# Fitting a minibinder to a corrinoid adenosyltransferase

Target, a corrinoid adenosyltransferase: MVYFTGKGDKGYSLINNKRLSKDNFYLEILGELDEFNSPLGFLKNLIKDKKIKKEILLIQNDVFILQANIFWFIYPKFKKPKIKEERIKEIEKKIKEIEKNKKPQHHFFIISESNLESGILDYLKAKIRTLERKIVNFSKKKKIEEKLLKYINRLSSYFFALSRLKSKNDKEPWY
Starting design, a 76-residue minibinder: MSRVTTPEELHDRLSAFLREEGFDEVVSEVPFDPSDPSYNFVFVRFLRAGRRLGADSLYDAIDRFLDRLDAEEAAQ

Backbone model:
């Protein structure tokens, strides 16, 4: 702005032209995505189930793609990366496998490691459910690609299915 | 040129800008490492580092960097 405008006029222009601020709508959702993604490397290393560890590694990359898609609203001149349909299909397949095998054939392995691994999976279930709700709310204001909404729904279902699998380990009655 | 063409170029330019703005600690947390699967997500990585370090003024600095990119494109 060149030289002098009314204080109110200048204030409105500055507010409307700012991409980033501490309470910015996009930064809020990026923060929620980061709170989910940031600890995954550490938490993955504490999980012994190799299939879950491998999937969490793939999920880390998928969530970076989600974060880049949110940042794209801030600066749409950069390339917007995509989540491949194959990733969604892979997660759907794993959900179906877990739901078919939710009977307790692996309960003893989960129970023997349960305090740490089950706590990690409960934590991730809680965080992804919250993240899903916030992304749905975001999508009411800014159009998100259908694949991204589908991915988050499937990811939430994945961790819910994992959590149900371990929750079938009942304690023996104590008398 | 107005366009940043590679993740490495973007990382280098953003790092240099942020050091000038006094965010040396944030820059130190975001080394360029092509073996890191997140290396392509430059802004996301810097926003993560800023959030981790409590560098609230980082957002204004990144916004100014984006303004610089826009000004370079307009000068084409």
């Amino acid at each position: 702005m060149v030289y002098f405008t009314g204080k109110g006029d200048k204030g409105y222009s500055l507010i409307n032209n700012k991409r980033l601020s501490k309470d910015n709508f996009y930064l809020e959702i990026l923060g929620e995505l980061d709170e989910f993604n940031s600890p995954l490397g550490f938490l993955k290393n504490l999980i012994k189930d190799k299939k879950i560890k491998k999937e969490i590694l793939l999920i880390q990359n998928d969530v970076f793609i989600l974060q880049a898609n949110i940042f794209w609203f801030i600066y749409p001149k950069f390339k917007k990366p995509k989540i491949k349909e194959e990733r969604i299909k892979e997660i759907e397949k794993k959900i179906k496998e877990i739901e078919k095998n939710k009977k307790p054939q692996h309960h003893f392995f989960i129970i023997s490691e349960s305090n740490l691994e089950s706590g990690i999976l409960d934590y991730l279930k809680a965080k992804i459910r919250t993240l899903e709700r916030k992304i749905v709310n975001f999508s009411k204001k800014k159009k998100i690609e259908e694949k991204l909404l589908k991915y988050i729904n499937r990811l939430s279902s994945y961790f819910f299915a994992l959590s149900r699998l371990k929750s079938k380990n009942d304690k023996e009655p104590w008398y | 040129m107005s366009r940043v063409t590679t993740p490495e170029e973007l990382h280098d330019r953003l790092s240099a800008f942020l050091r000038e703005e006094g965010f040396d600690e944030v820059v130190s947390e975001v080394p360029f490492d092509p073996s890191d699967p997140s290396y392509n997500f430059v802004f996301v990585r810097f926003l993560r580092a800023g959030r981790r370090l409590g560098a609230d003024s980082l957002y204004d600095a990144i916004d100014r960097f984006l303004d610089r990119l826009d000004a370079e494109e307009a000068a084409q």

Structures and outcomes here are all computed; none has been measured in the lab.

## F43L and I62N

This variant shortens an aromatic residue on the binder's helix 3 (F43L) and puts a polar one on helix 4 (I62N). It is strongly disfavored by the calculation, so the starting design remains the incumbent. There, F43 lies against the target's F71 and F78, and I62 against its L20. The variant gets no placement reliable enough to read new contacts from. Asparagine's polarity probably suits a leucine neighbor poorly, but F43L may matter as much.

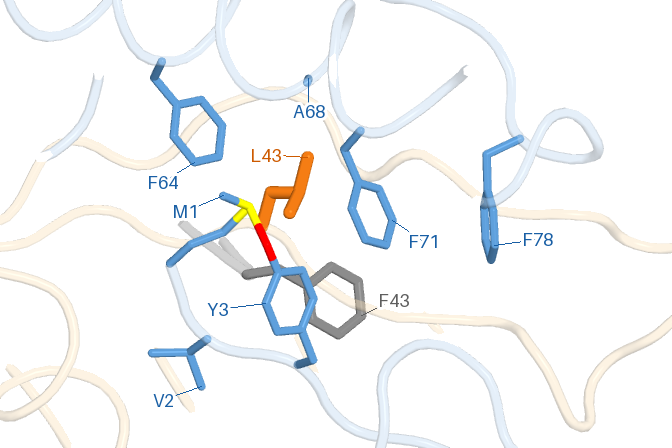
Close-up of F43L, with the old side chain in gray, the new one in orange and target residues including F64, A68, F71 and F78 in blue. Dashes in these pictures mark polar contacts in a single prediction; the discussion ignores those that don't recur across predictions.

## N40I and F41Y

Two neighbors on helix 3 change: polar N40 becomes isoleucine, and F41 gains a hydroxyl as tyrosine. The variant is favored by the calculation, and both mutations carry forward into a new incumbent. N40 has no lasting contact with the target, whereas I40 meets its A68, F71, W72, F78 and K80. Y41 keeps F64 and A68, gives up I65 and picks up P81. Nearby, R48 gains a hydrogen bond to the target's Q67. A greasy side chain at 40 probably suits this mostly hydrophobic patch, though the pair was not split.

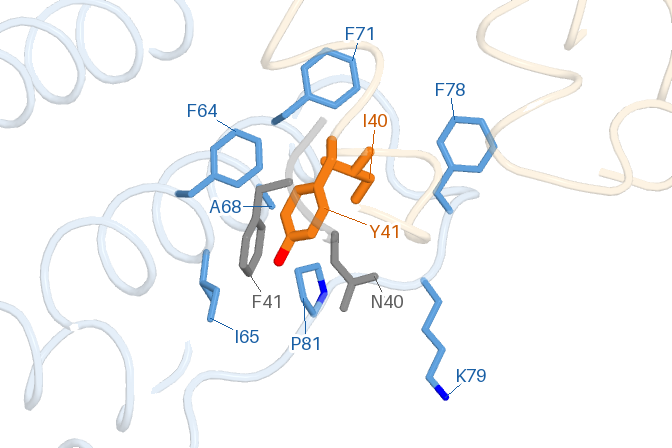
Close-up of N40I and F41Y, with the target's F64, I65, A68, F71, F78, K79 and P81.

## Y39Q and I40L

Position 40 changes again, from isoleucine to its isomer leucine, while Y39 beside it becomes glutamine. The variant comes out ahead in the prediction, and both mutations are kept. The altered residues hardly change partners: Q39 still touches the target's F78, and L40 holds all five of I40's contacts. The differences are next door. The S38 side chain now hydrogen-bonds to the backbone of the target's K79, Y41 regains I65, and D63 reaches K18. Those gains may help, but the direct contacts of 39 and 40 don't explain the result.

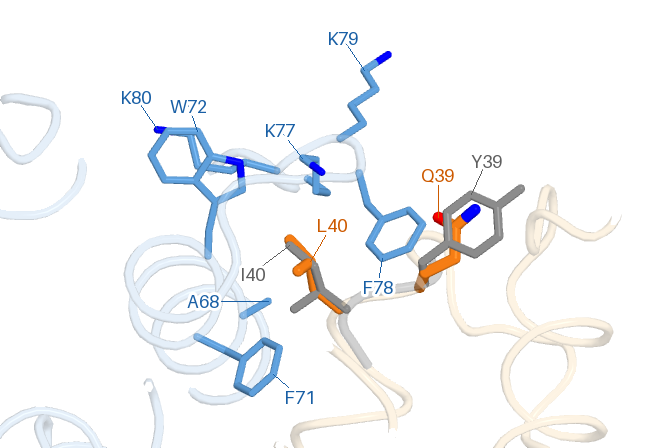
Close-up of Y39Q and I40L, with the target's A68, F71, W72, K77, F78, K79 and K80.

## R48Y and D63V

Here two charged residues become uncharged: R48 on helix 3 turns to tyrosine, and D63 on helix 4 to valine. This is computed to be unfavorable, and the incumbent stays. R48 had a salt bridge with the target's D34, a hydrogen bond to Q67 and contact with F64. Y48 keeps F64, and its side chain hydrogen-bonds to the backbone of the target's S38. D63 had a salt bridge and hydrogen bonds with R19; V63 merely touches it. Valine has no charge to offer an arginine, a likely part of the cost, but the whole pose also shifts.

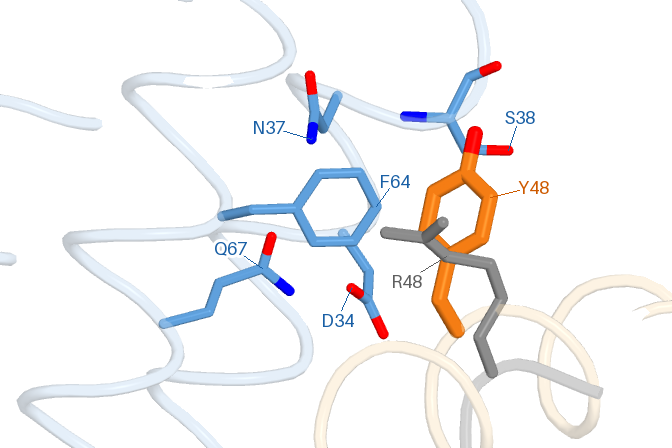
Close-up of R48Y, with the target's D34, N37, S38, F64 and Q67.

## V4M and L66I

Both mutations swap one hydrophobic residue for another, V4M in the loop near the binder's start and L66I on helix 4. The variant comes out level with the incumbent in the prediction, and neither mutation is adopted. M4 loses V4's contact with the target's F78, while I66 keeps both of L66's partners, R19 and Y75. Elsewhere, F43 gains Y75 and D70 loses its salt bridge with K77. Leucine and isoleucine are equal in size and similarly greasy, which may be why 66 tolerates the exchange.

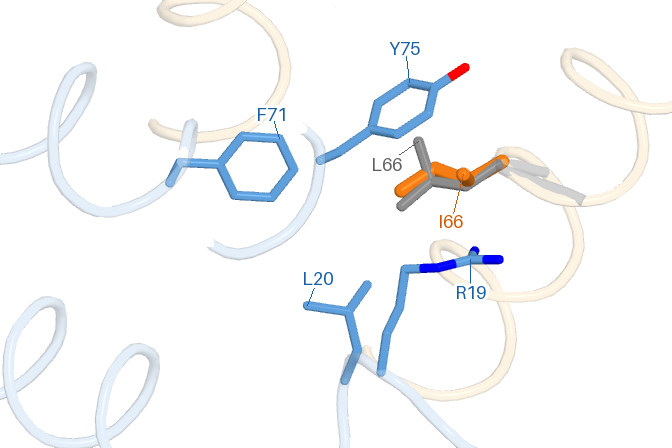
Close-up of L66I, with the target's R19, L20, F71 and Y75.

## L40F and E73D

L40 on helix 3 grows into phenylalanine, and E73, near the end of helix 4, shortens to aspartate. The variant comes out behind in the prediction, so the incumbent holds. F40 keeps every contact L40 had and adds the target's Y75 and K79. The losses lie around it: S38 drops its hydrogen bond to K79's backbone, and Y41 loses I65 and P81. D73 no longer forms E73's salt bridge with K77. Perhaps the bulkier ring disturbs its neighbors, but E73D could share the blame.

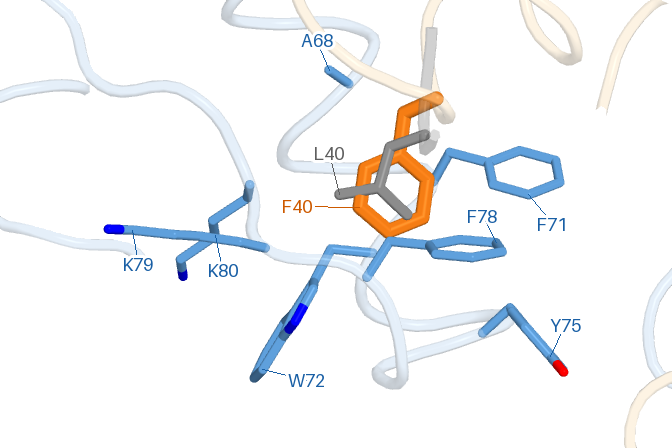
Close-up of L40F, with the target's A68, F71, W72, Y75, F78, K79 and K80.

## L40Q and R48K

Both mutations are on helix 3: L40 becomes polar glutamine, and R48 becomes lysine, which keeps the positive charge. The calculation disfavors the variant, and the incumbent is unchanged. Q40 has no lasting contact with the target, losing all five of L40's partners. K48 stays beside D34 but without the salt bridge, and it gives up F64 and the hydrogen bond to Q67. A polar amide is probably a poor match for the greasy surroundings of position 40, although R48K may add to the loss.

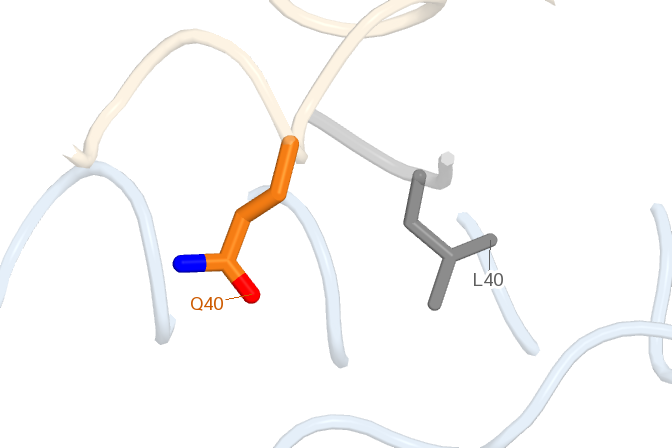
Close-up of L40Q, with the old binder laid onto the new pose and no target residue near enough to be drawn.

## Y41I and L66E

An aromatic residue on helix 3 becomes aliphatic (Y41I), and a greasy one on helix 4 becomes acidic (L66E). The variant falls far behind in the prediction, leaving the incumbent in place. Y41 touched the target's F64, I65, A68 and P81; I41 only grazes F64 and A68. E66 keeps Y75 but, despite its negative charge, loses contact with R19. D63 also drops its side chain's hydrogen bond to R19's backbone. Isoleucine is smaller than tyrosine and has no ring, which may explain the thinner contact at 41, but L66E remains a suspect too.

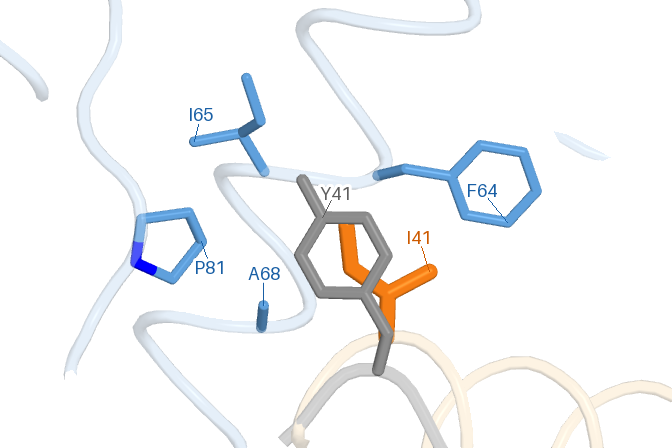
Close-up of Y41I, with the target's F64, I65, A68 and P81.

## R48L and E73G

Two charged residues are neutralized, R48 to leucine on helix 3 and E73 to glycine on helix 4. The calculation finds no clear difference from the incumbent, which is retained. R48's salt bridge with the target's D34 and its hydrogen bond to Q67 both go; L48 instead touches L30 and D34. G73 contacts nothing, ending the salt bridge with K77. The pose shifts, with V44 gaining L30 and F71 while Y41 loses I65 and A68. New greasy contacts may offset the lost charge pairs.

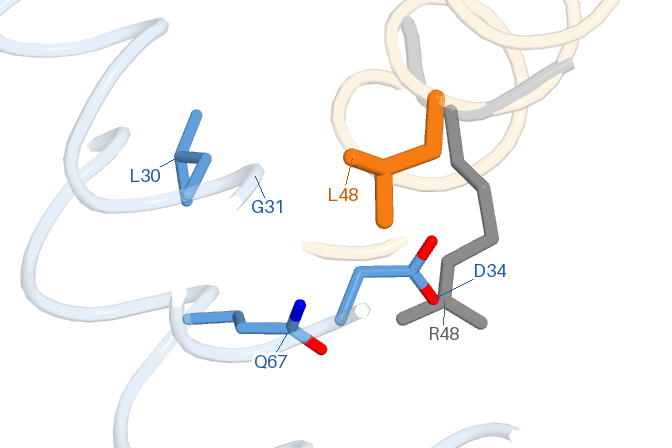
Close-up of R48L, with the old binder laid onto the new pose and the target's L30, G31, D34 and Q67.

## T5L and R45E

T5, in the loop near the binder's start, becomes leucine, and R45 on helix 3 has its charge reversed by glutamate. The variant is predicted to do about as well as the incumbent, and neither mutation is carried forward. Residue 5 has no lasting contact with the target in either form. E45 still touches F64, just as R45 did. Since phenylalanine carries no charge, reversing the sign beside it may matter little. Smaller changes occur elsewhere, including I62's loss of L20.

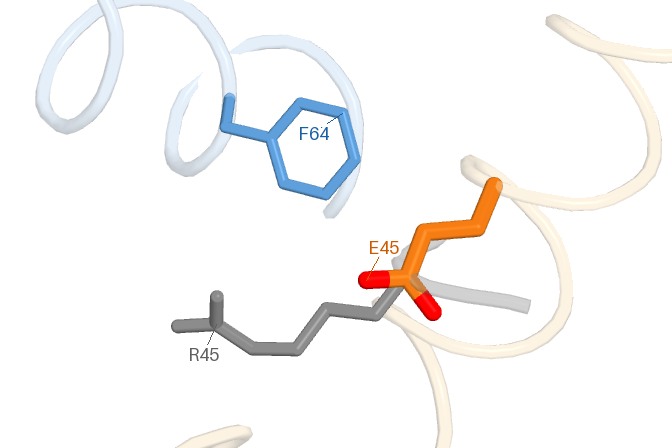
Close-up of R45E, with the target's F64.

## L40M and V44W

On helix 3, L40 becomes the more flexible methionine, and V44 becomes tryptophan, the largest side chain. This is computed to be highly unfavorable, and the incumbent stands. M40 keeps most of L40's contacts, losing only the target's K80. W44 leaves V44's partners, F64 and Q67, for L30, G31 and D34, with a hydrogen bond to D34. The pose shifts, and Y41 loses I65 and A68. Tryptophan is probably too large for valine's place, a cost its new hydrogen bond does not appear to repay.

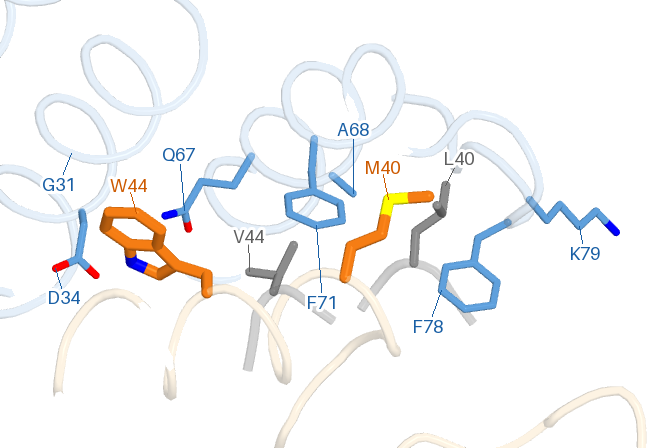
Close-up of L40M and V44W, with the target's G31, D34, Q67, A68, F71, F78 and K79.

## Q39F and L40A

The same neighboring pair on helix 3 is altered once more: Q39 gains an aromatic ring as phenylalanine, and L40 is cut back to alanine. The variant is heavily disfavored by the calculation, and the incumbent remains. F39 still meets the target's F78. A40 keeps A68 and F71 but loses W72, F78 and K80, and S38 loses its hydrogen bond to K79's backbone. Alanine is likely too short to fill leucine's place, though Q39F cannot be cleared.

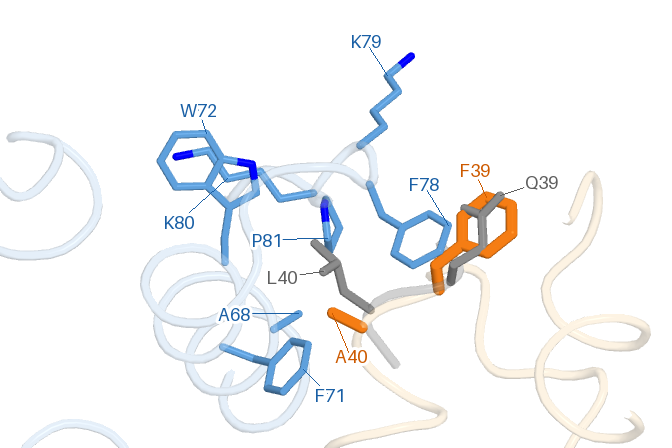
Close-up of Q39F and L40A, with the target's A68, F71, W72, F78, K79, K80 and P81.

## R51A and I62W

R51, toward the end of helix 3, is trimmed to alanine, while I62 on helix 4 is enlarged to tryptophan. The variant comes out behind in the prediction, so neither mutation is kept. R51 touched the target's L30 and G31 and formed a salt bridge with D34; A51 reaches none of them. W62 keeps L20 and adds F71, while L47 trades F71 for L30. Alanine lacks both the length and the charge of arginine, which probably hurts, whatever W62 contributes.

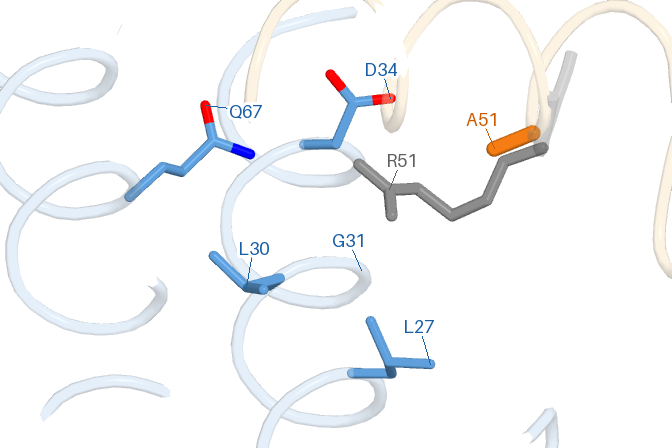
Close-up of R51A, with the target's L27, L30, G31, D34 and Q67.

## L47V and D60N

L47 on helix 3 is shortened slightly to valine, and D60 on helix 4 loses its charge as asparagine. The calculation places this variant far behind, and the incumbent stays. L47 sat against the target's L27 and F71, but V47 has no lasting contact. D60 had only a marginal touch on S21, which N60 loses. The pose shifts, and Y41, V44 and R48 all come away from F64. Valine's shorter side chain may be unable to hold this spot, though the pairing leaves that open.

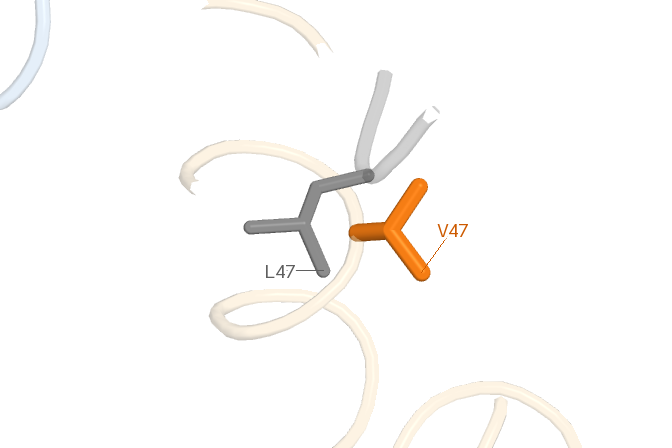
Close-up of L47V, with the old binder laid onto the new pose and no target residue near enough to be drawn.

## V44A and R51M

Two helix 3 residues change: V44 shrinks to alanine, and R51 becomes uncharged methionine. The variant is strongly unfavorable by computation, and the incumbent is unchanged. A44 keeps the target's Q67 but loses F64. M51 still touches L30, G31 and D34, but R51's salt bridge with D34 is gone. Lost bulk at 44 and lost charge at 51 are both plausible costs, and this variant cannot weigh one against the other.

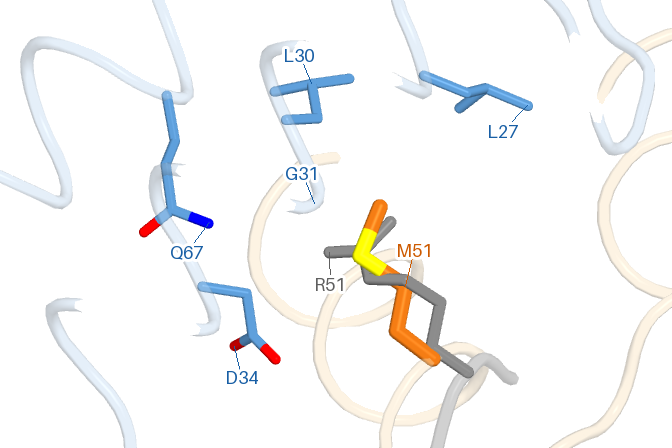
Close-up of R51M, with the target's L27, L30, G31, D34 and Q67.

## V44A and D60L

V44A returns, now accompanied by D60L, which replaces an acid on helix 4 with a greasy residue. Again the variant falls far behind in the prediction, and the incumbent is kept. A44 has only faint contact with the target's F64 and Q67. L60 swaps a marginal touch on S21 for an equally marginal one on L20. V44A has now done badly with two different partners, so its lost bulk is a reasonable suspect, though neither variant isolates it.

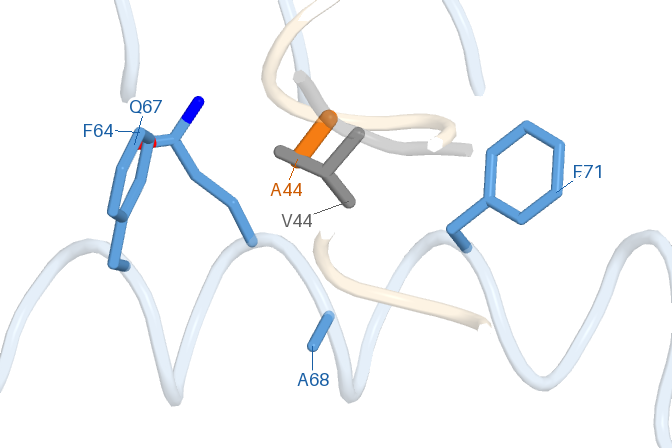
Close-up of V44A, with the target's F64, Q67, A68 and F71.

## The best design

The overall best is the incumbent established by Y39Q and I40L. Relative to the start, it carries Y39Q, N40L and F41Y, and it is predicted to be the better binder.

Best design: MSRVTTPEELHDRLSAFLREEGFDEVVSEVPFDPSDPSQLYVFVRFLRAGRRLGADSLYDAIDRFLDRLDAEEAAQ

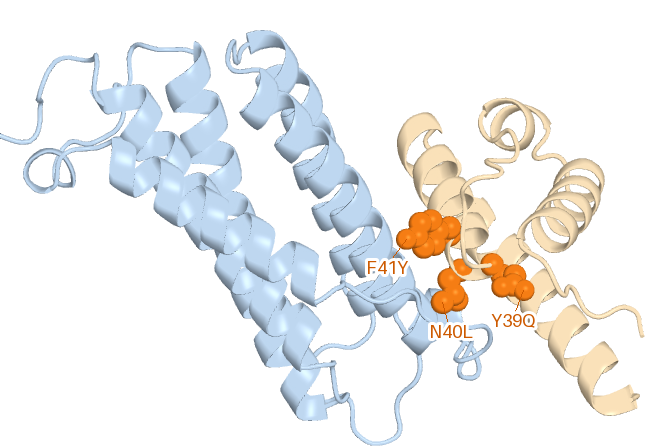
The whole final complex, with the target in pale blue, the binder in pale orange and the side chains that differ from the start as orange spheres.

## What this target wants from a binder

The predictions favor a mostly greasy helix 3 set against the target's F64, A68, F71 and F78. Every variant changed two residues, so each lesson is provisional.

Position 40 appears to want a mid-sized aliphatic residue, with leucine in the best design. Glutamine, alanine, methionine and phenylalanine all sit in losing variants. Valine is favored at 44, where both alanine and tryptophan accompany large losses. Leucine at 47 and the aromatics at 41 and 43 also look worth keeping.

Charge seems most useful at 51, where arginine pairs with the target's D34; both uncharged replacements appear in losing variants. Aspartate at 63 suits R19, though its one replacement came with another mutation. Position 48 is less clear: tyrosine and lysine fall behind, yet leucine comes out level, so its salt bridge may be dispensable.

On helix 4, 66 accepts leucine or isoleucine, while glutamate appears in a poor variant. Isoleucine is the safer choice at 62. Positions 4, 5 and 45 look more forgiving.

The predictions advise against polar or undersized residues in the greasy patch, and against oversized ones too. Nor is adding contacts a reliable guide: L40F gains some and still falls behind.